# Substitutions in a minibinder against ATPase P

Our target was bacterial ATPase P.

Target sequence: MITINIPGNRKIAVKYLVLDYNGTLAIDGKLIAGVKQLLNTLSEQLEIYVLTADTFGTVKKELAGVNCQFSVIKPEEQDKQKEQFVTSLGKENVVAIGNGLNDALMLASAELGIVLLQAEGAAVKTMLSADAVCRQITDAIELLNHPLRLKATLRN

Starting binder: MSELERLQEEAVRLLREIARLEGLERPVRGVYVSFEGISEEEMRAIVERIRSYKAAVEEAKRRQ

Computed backbone of the complex, before any changes:
């Protein structure tokens, strides 16, 4: 669990991390360098769920050795399925990380939403749904691994 | 304040203005952009994308 008291009106207490695989953890199906170690460190504090529309074979192989669970979503209405998954965990307990327009509902619903700009940037609508903007996934995971830095970021 | 910090604050200000213009009911939130590895030029490009989006929203409202 990660707990942060935000001066001004907000207490964040999160137990779960929800993130998409393609475009968030991976580029072209390949896991981004450094992500395995960072996720394993973070897994000591958060239960990690990776959302995927792909079969477990490919994603499971890439995440071998990572302490996380998978949730398979169907191709239809992925934005709503992602939001429903966050709600099913108790949205007040969730930090979500995403990068695309289909992540906007998930980010807006979660207690803490982080959007990634990555190579093509995030849609402005998705930025409007988030609490924090990070350039890349490793920065977002590092922010969560250092709650005092996260508190400073959100204080404004 | 560094130029990167100023650009980050400008992005937050613009996003909040767009939210108000579109009638989005959200808690006031901060927007953080990691300074690690980002150039001022990249951050300016992000701010300009947000400004262009805001201008499109404003033009749409004038047509109402």
């Amino acid at each position: 669990m990660i707990t942060i008291n935000i001066p001004g009106n907000r207490k964040i207490a999160v137990k779960y991390l929800v993130l998409d695989y393609n475009g968030t953890l991976a580029i072209d199906g390949k896991l981004i360098a450094g992500v395995k170690q960072l996720l394993n460190t973070l897994s000591e504090q958060l239960e990690i769920y990776v959302l995927t529309a792909d079969t477990f074979g490919t994603v499971k192989k890439e995440l071998a050795g990572v302490n996380c669970q998978f949730s398979v979503i169907k191709p239809e209405e992925q934005d709503k399925q992602k939001e429903q998954f966050v709600t099913s965990l108790g949205k007040e307990n969730v930090v979500a990380i995403g990068n695309g327009l289909n992540d906007a509902l998930m980010l807006a619903s979660a207690e803490l939403g982080i959007v990634l700009l990555q190579a093509e940037g995030a849609a402005v609508k998705t930025m409007l749904s988030a609490d924090a903007v990070c350039r890349q996934i490793t920065d977002a995971i590092e922010l969560l691994n250092h709650p005092l830095r996260l508190k400073a970021t959100l204080r404004n | 304040m560094s130029e990167l910090e100023r650009l980050q604050e400008e992005a937050v200000r613009l996003l909040r203005e767009i939210a108000r213009l579109e009638g989005l009911e959200r808690p006031v939130r901060g927007v953080y952009v990691s300074f690690e590895g980002i150039s001022e030029e990249e951050m300016r490009a992000i701010v300009e994308r947000i400004r262009s989006y805001k201008a499109a929203v404003e033009e749409a409202k004038r047509r109402q």

All structures here were modeled, and the effects on binding are estimates drawn from them that have not been tested experimentally.

## Serine in place of Arg29, tyrosine in place of Val31, isoleucine in place of Arg49, phenylalanine in place of Tyr53

The binder sequence containing these substitutions was predicted to bind more loosely. In the starting binder's loop, Arg29 had formed a salt bridge with target Asp131, and Val31 had rested on target Val133. In its second helix, Arg49 had hydrogen-bonded to the backbone of target Ala122, while Tyr53 covered target Val124, Lys125 and Leu128. The variant could not be placed reliably, so we could not apportion the loss.

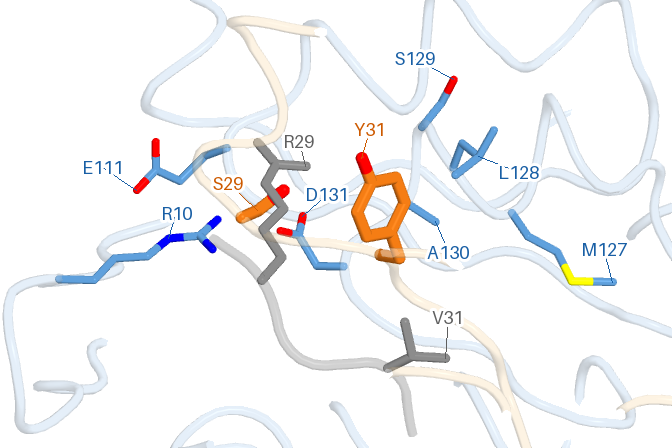
Serine in place of Arg29 and tyrosine in place of Val31, overlaid on the earlier pose, with old side chains gray, new ones orange and target residues, including Arg10 and Asp131, blue. Throughout, dashed lines are the polar contacts of just the one model drawn; the description keeps to bonds found in a majority of the models.

## Valine in place of Arg29

This substitution was flagged as a possible affinity loss. Again the pose was uncertain. Valine cannot form a salt bridge, suggesting that the pairing with target Asp131 outweighed any repulsion from nearby target Arg10. The starting binder remained our working design, the best sequence so far.

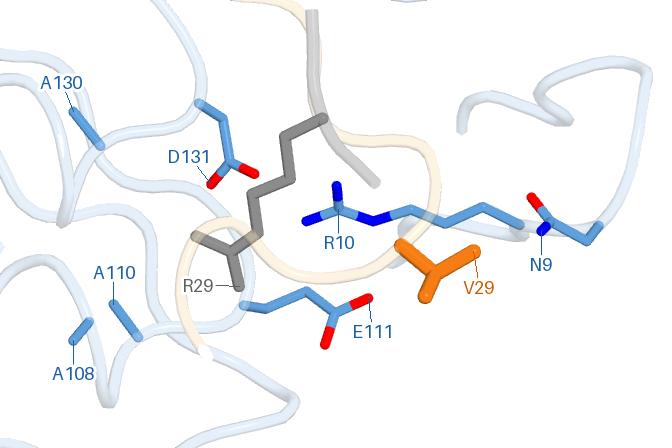
Valine in place of Arg29, overlaid on the earlier pose near target Arg10 and Asp131.

## Asparagine in place of Val33, valine in place of Ile38

In the modeled complex, this variant enhanced affinity. At binder position 33, backbone hydrogen bonding moved from target Val133 to Asp131, though the asparagine still touched Val133. Position 38 traded target Arg135 for Leu117. Binder Ser34 and Ile50 lost contacts, so the reason for the gain was unclear. We carried both substitutions forward.

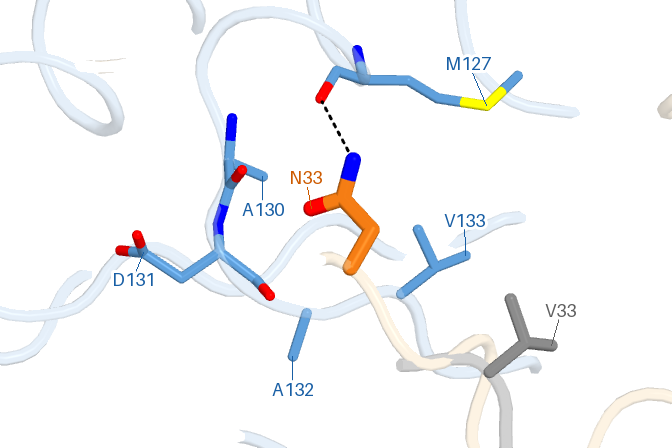
Asparagine in place of Val33 near target Asp131 and Val133, with the old binder overlaid on the new pose.

## Serine in place of Pro27, glycine in place of Tyr53

The calculation suggested much poorer binding for this pair. Binder Pro27 had only grazed the target, whereas Tyr53 had lain against target Val124 and Leu128. No dependable pose emerged. Glycine removes that cover and tends to destabilize helices, but losing proline could also have loosened the loop.

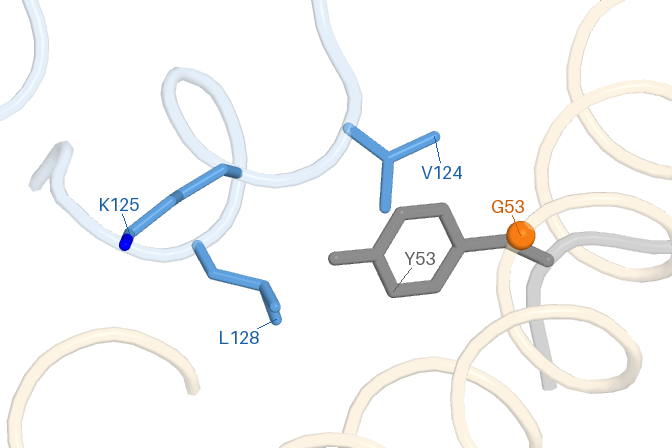
Glycine in place of Tyr53, beside target Val124, Lys125 and Leu128.

## Lysine in place of Glu25, tyrosine in place of Glu36

Here the call was that predicted binding went up. Binder position 25 made no lasting contact with either side chain. Tyr36 kept the glutamate's backbone hydrogen bonds to target Val133 and Arg135 and its contact with Cys134, and also reached target Leu143 and Arg149. An aromatic ring plausibly suited that partly nonpolar surface, although it was not tested alone. Both substitutions joined the working design.

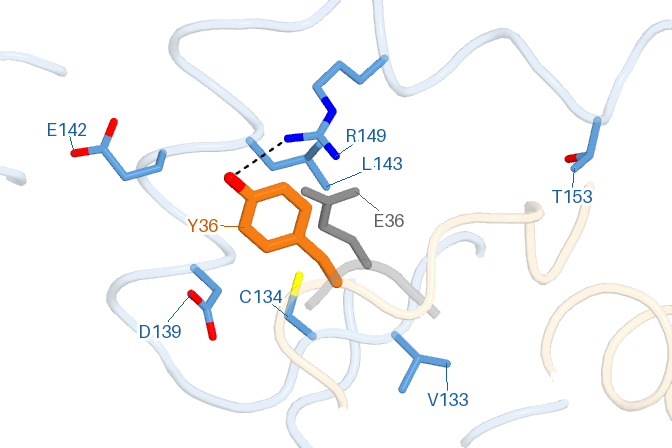
Tyrosine in place of Glu36, among target Cys134, Leu143 and Arg149.

## Glutamine in place of Glu42, glutamate in place of Tyr53

The sequence containing this pair was expected to bind more loosely. Binder Gln42 still touched target Arg135 but lacked the charge for a salt bridge. Glu53 stayed against target Val124, putting an acid beside a nonpolar side chain, and binder Ile18 and Ile50 lost hydrophobic contacts. Either substitution could have been responsible.

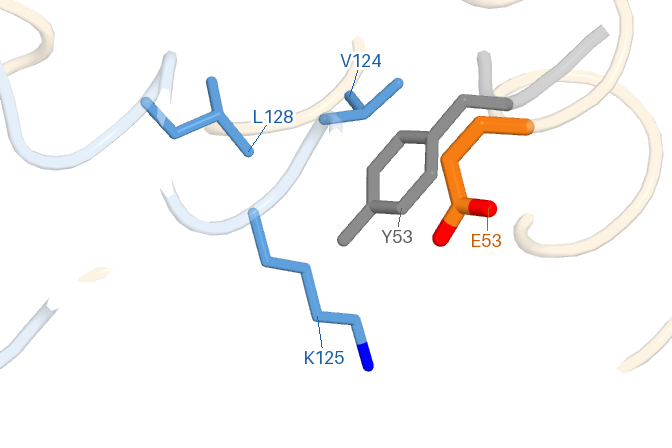
Glutamate in place of Tyr53, near target Val124, Lys125 and Leu128.

## Leucine in place of Gly30

This one was flagged as a possible large gain in affinity. The binder's glycine had merely brushed target Asp131 and Leu154. Leucine nestled against target Met127, Ala130, Asp131, Ala132 and Val133. The pose shifted too, bringing binder Arg49 onto target Val124 and Ile50 onto Met127.

With just one substitution, the credit was clear. The likely explanation was that leucine filled a largely hydrophobic patch that glycine had left bare. We kept it.

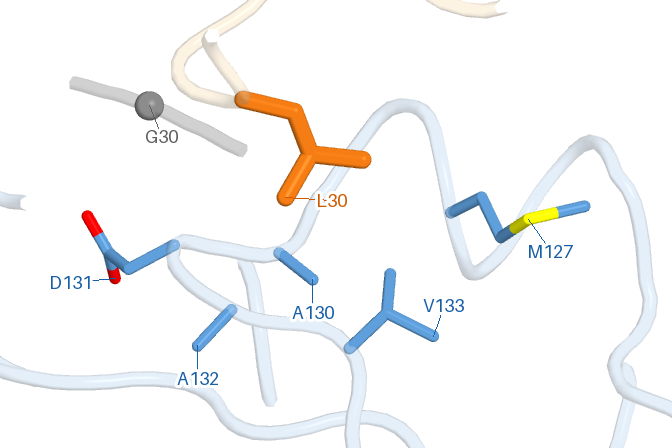
Leucine in place of Gly30, against target Met127, Ala130, Asp131, Ala132 and Val133.

## Aspartate in place of Glu42, alanine in place of Ser52

For the modeled complex, this variant was roughly affinity-neutral. Binder Asp42 preserved the salt bridge with target Arg135, while its packing moved to target Leu117. Position 52 had no persistent contact before or after. The shorter acid apparently sufficed, but we left the working design unchanged.

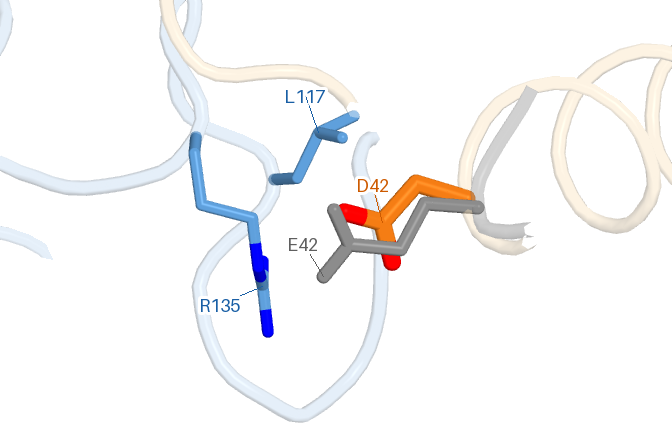
Aspartate in place of Glu42, with target Leu117 and Arg135.

## Glutamine in place of Leu15, tryptophan in place of Ala19, leucine in place of Tyr32, phenylalanine in place of Ser34

The estimate for this set suggested far poorer binding. Binder Gln15 stayed on target Leu128 and added a hydrogen bond to its backbone, while Trp19 and Leu32 only skimmed the target. Phe34 retained backbone bonding to target Val133 and gained contact with Ala132 and Leu143. However, the pose shifted, and binder Leu30 lost target Met127. The new contacts may have come at the expense of a better overall fit.

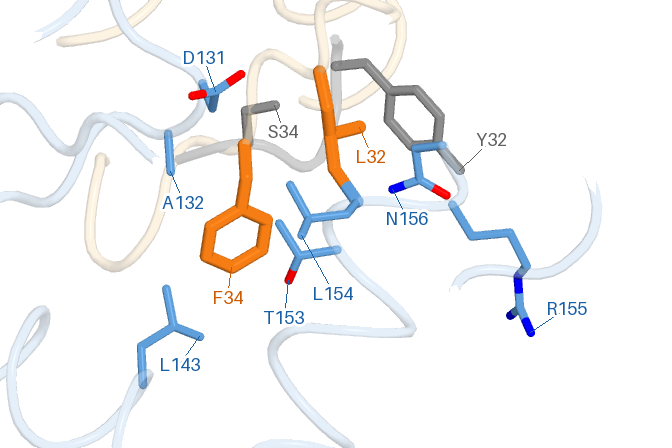
Phenylalanine in place of Ser34 and leucine in place of Tyr32, near target Asp131, Ala132 and Leu143.

## Phenylalanine in place of Arg29

The computed call was that binding went down. By now, binder Arg29 hydrogen-bonded to the backbone of target Leu107 and Ser129 as well as pairing with Asp131. Phenylalanine could do neither, and made only glancing contact with target Ala130 and Asp131. Bulk, it seemed, could not replace charge and hydrogen-bond donors.

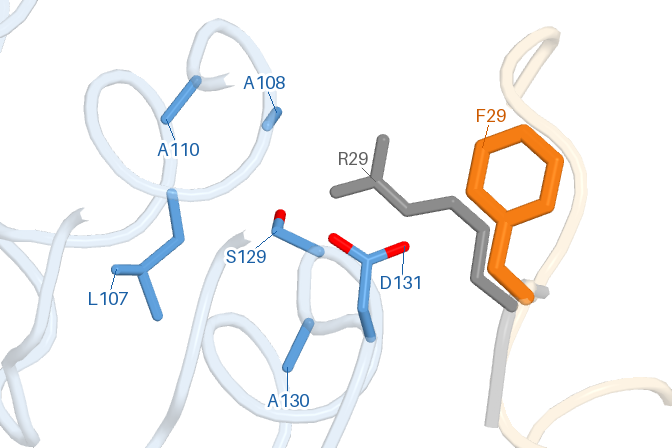
Phenylalanine in place of Arg29, near target Leu107, Ser129 and Asp131.

## Isoleucine in place of Val28, methionine in place of Tyr53

The sequence containing these two was predicted to hold the target less tightly. Binder position 28 still just grazed target Leu128, and methionine met target Val124 as tyrosine had. Elsewhere, binder Arg26 lost its hold on target Leu128 and Ser129, and the loop's hydrogen bonds rearranged. Contacts at the substituted positions did not explain the decline.

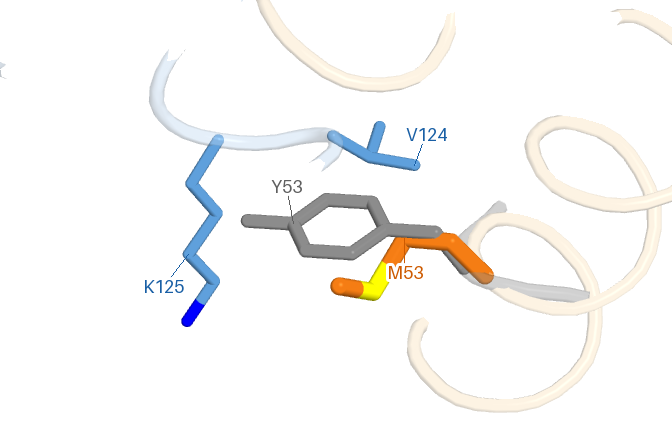
Methionine in place of Tyr53, beside target Val124 and Lys125.

## Alanine in place of Glu9, threonine in place of Val31, glutamate in place of Tyr32, isoleucine in place of Val38

This set was flagged as a possible affinity gain. Binder positions 9 and 32 had no stable contact either way, and Thr31 touched target Asn156 more lightly than valine had. Ile38, restoring the starting residue, added target Cys134 to its contacts with Leu117 and Arg135. Nearby, binder Tyr36 gained contact with target Asp139 and a hydrogen bond to Arg149, but lost its backbone bond to Arg135. Fuller packing may have helped, though no substitution was isolated. All four entered the working design.

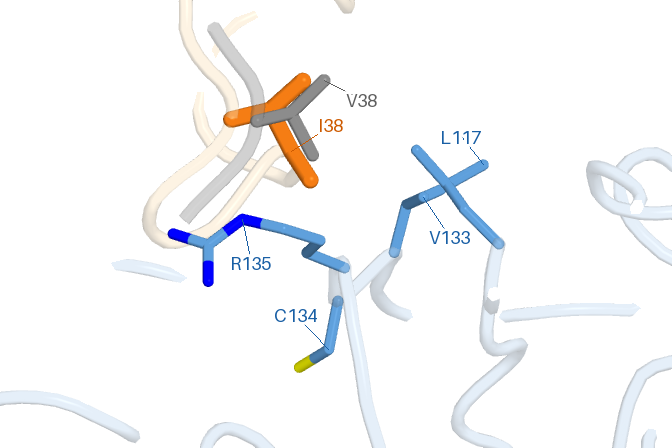
Isoleucine in place of Val38, with target Leu117, Cys134 and Arg135.

## Tyrosine in place of Arg26, valine in place of Arg29, threonine in place of Ser34, tyrosine in place of Phe35

In the modeled complex, this variant sharply reduced affinity. Binder Val29 still touched target Asp131, but the salt bridge and the hydrogen bonds to target Leu107, Ala108 and Ser129 were gone. Thr34 lost serine's bond to the backbone of target Asp131. Position 26 gave up only faint contacts, and Tyr35 stayed on target Val133. Given the earlier single substitutions, losing Arg29 probably contributed.

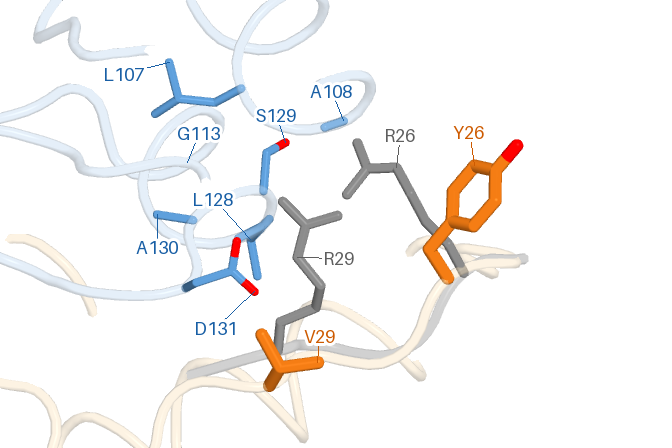
Valine in place of Arg29 and tyrosine in place of Arg26, near target Leu107, Ala108, Ser129 and Asp131.

## Arginine in place of Leu30, serine in place of Asn33

The calculation pointed to much poorer binding. Binder Arg30 left the leucine's hydrophobic patch and hydrogen-bonded to the backbone of target Leu107, Ala108 and Ala110. Binder Arg29 lost its salt bridge and its bonds to target Leu107 and Ser129. Position 33 switched its hydrogen bond from the backbone of target Arg155 to Ala130. The new arginine seemed both to vacate the patch and to displace its neighbor.

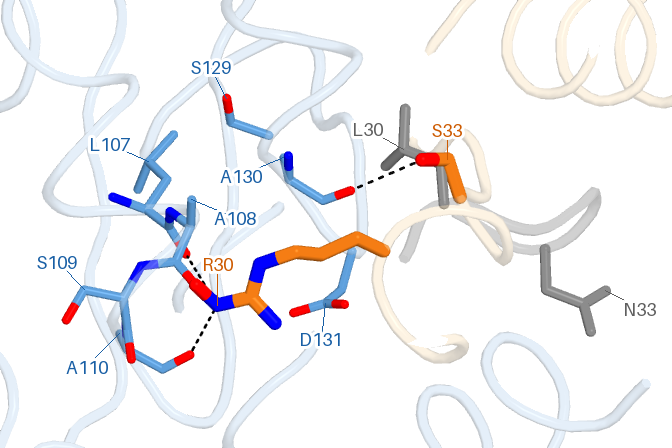
Arginine in place of Leu30 and serine in place of Asn33 near target Leu107, Ala108 and Ala130, with the old binder overlaid on the new pose.

## Leucine in place of Phe35

Our prediction had binding going down. Both side chains rested on target Val133. With leucine, however, binder Tyr36 lost its backbone bond to that residue, and Arg29 lost its bonds to target Leu107 and Ser129. The ring may have helped hold the loop in shape.

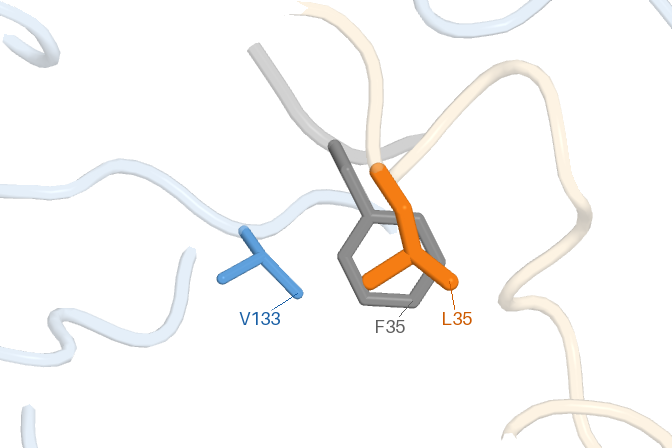
Leucine in place of Phe35, against target Val133.

## Leucine in place of Ile18, arginine in place of Leu30, glutamine in place of Glu42, leucine in place of Ile50

The sequence containing these was expected to bind far more loosely. Binder Arg30 again abandoned the hydrophobic patch, this time brushing target Thr153, Arg155 and Asn156. Gln42 lost the salt bridge with target Arg135, and position 50 moved from target Met127 to Val124. Closer contact between binder Leu18 and target Leu128 apparently could not compensate.

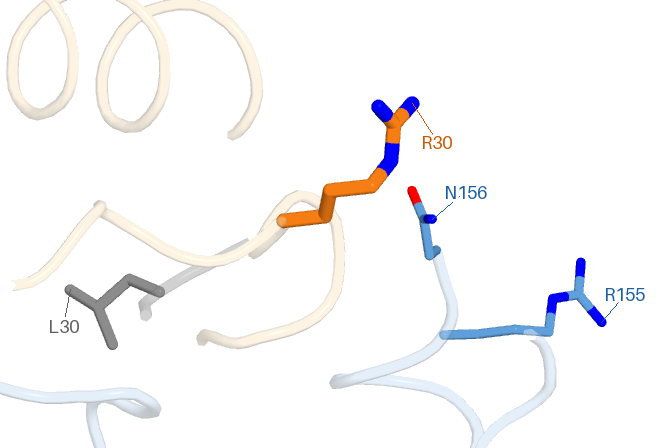
Arginine in place of Leu30 near target Arg155 and Asn156, with the old binder overlaid on the new pose.

## Isoleucine in place of Arg29, valine in place of Thr31, leucine in place of Ile46, leucine in place of Arg49

This set was flagged as a possible large loss of affinity. Binder Ile29 touched target Asp131 without arginine's polar bonds, and Leu49 kept target Val124 but lost the hydrogen bond to the backbone of Glu120. Position 31 remained peripheral, and Leu46 preserved contact with target Leu117 and Met127. Binder Arg26 took up a salt bridge with target Asp131, which seemingly did not make up for the missing arginines.

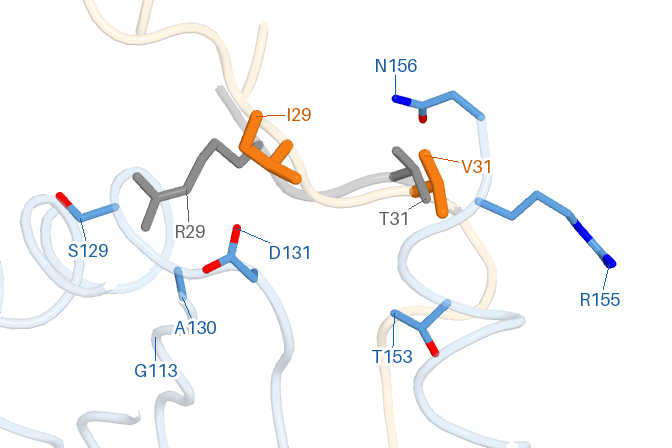
Isoleucine in place of Arg29 and valine in place of Thr31, near target Ser129, Asp131, Arg155 and Asn156.

## The resulting design and what the target favors

The best design carried Ala9, Lys25, Leu30, Thr31, Glu32, Asn33 and Tyr36. It was predicted to bind far better than the start, with a confidently modeled interface.

Final binder: MSELERLQAEAVRLLREIARLEGLKRPVRLTENSFYGISEEEMRAIVERIRSYKAAVEEAKRRQ

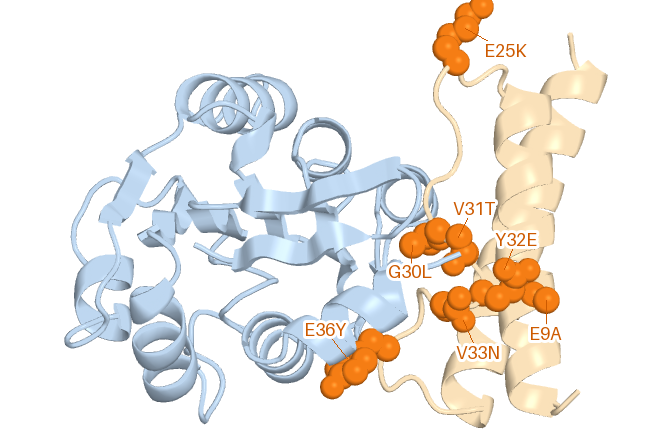
The whole final complex, with the target pale blue, the binder pale orange and side chains that differ from the start as orange spheres.

The predictions favored a binder loop anchored by two unlike neighbors: Arg29, pairing with target Asp131 and bonding to the nearby backbone, and Leu30, covering the patch around target Met127, Ala132 and Val133. They also preferred phenylalanine to leucine at position 35. Single substitutions supported each of these choices.

Combined substitutions gave more tentative support to Tyr36 against target Leu143 and Arg149, Ile38 against target Leu117 and Cys134, and an acid at position 42 facing target Arg135. Binder Ser34 and Tyr36 also paired through their backbones with target Val133. Along the second helix, Ile46, Arg49, Ile50 and Tyr53 covered target Leu117, Val124 and Met127, while Leu15 and Leu24, earlier in the binder, met target Leu128.

The predictions argued against nonpolar residues at binder position 29 and arginine at 30. Every variant that neutralized Glu42 or replaced Ser34, Arg49 or Tyr53 also fared worse, though always with other substitutions present. Overall, they favored filling the hydrophobic patch while preserving the salt bridges and backbone hydrogen bonds around it.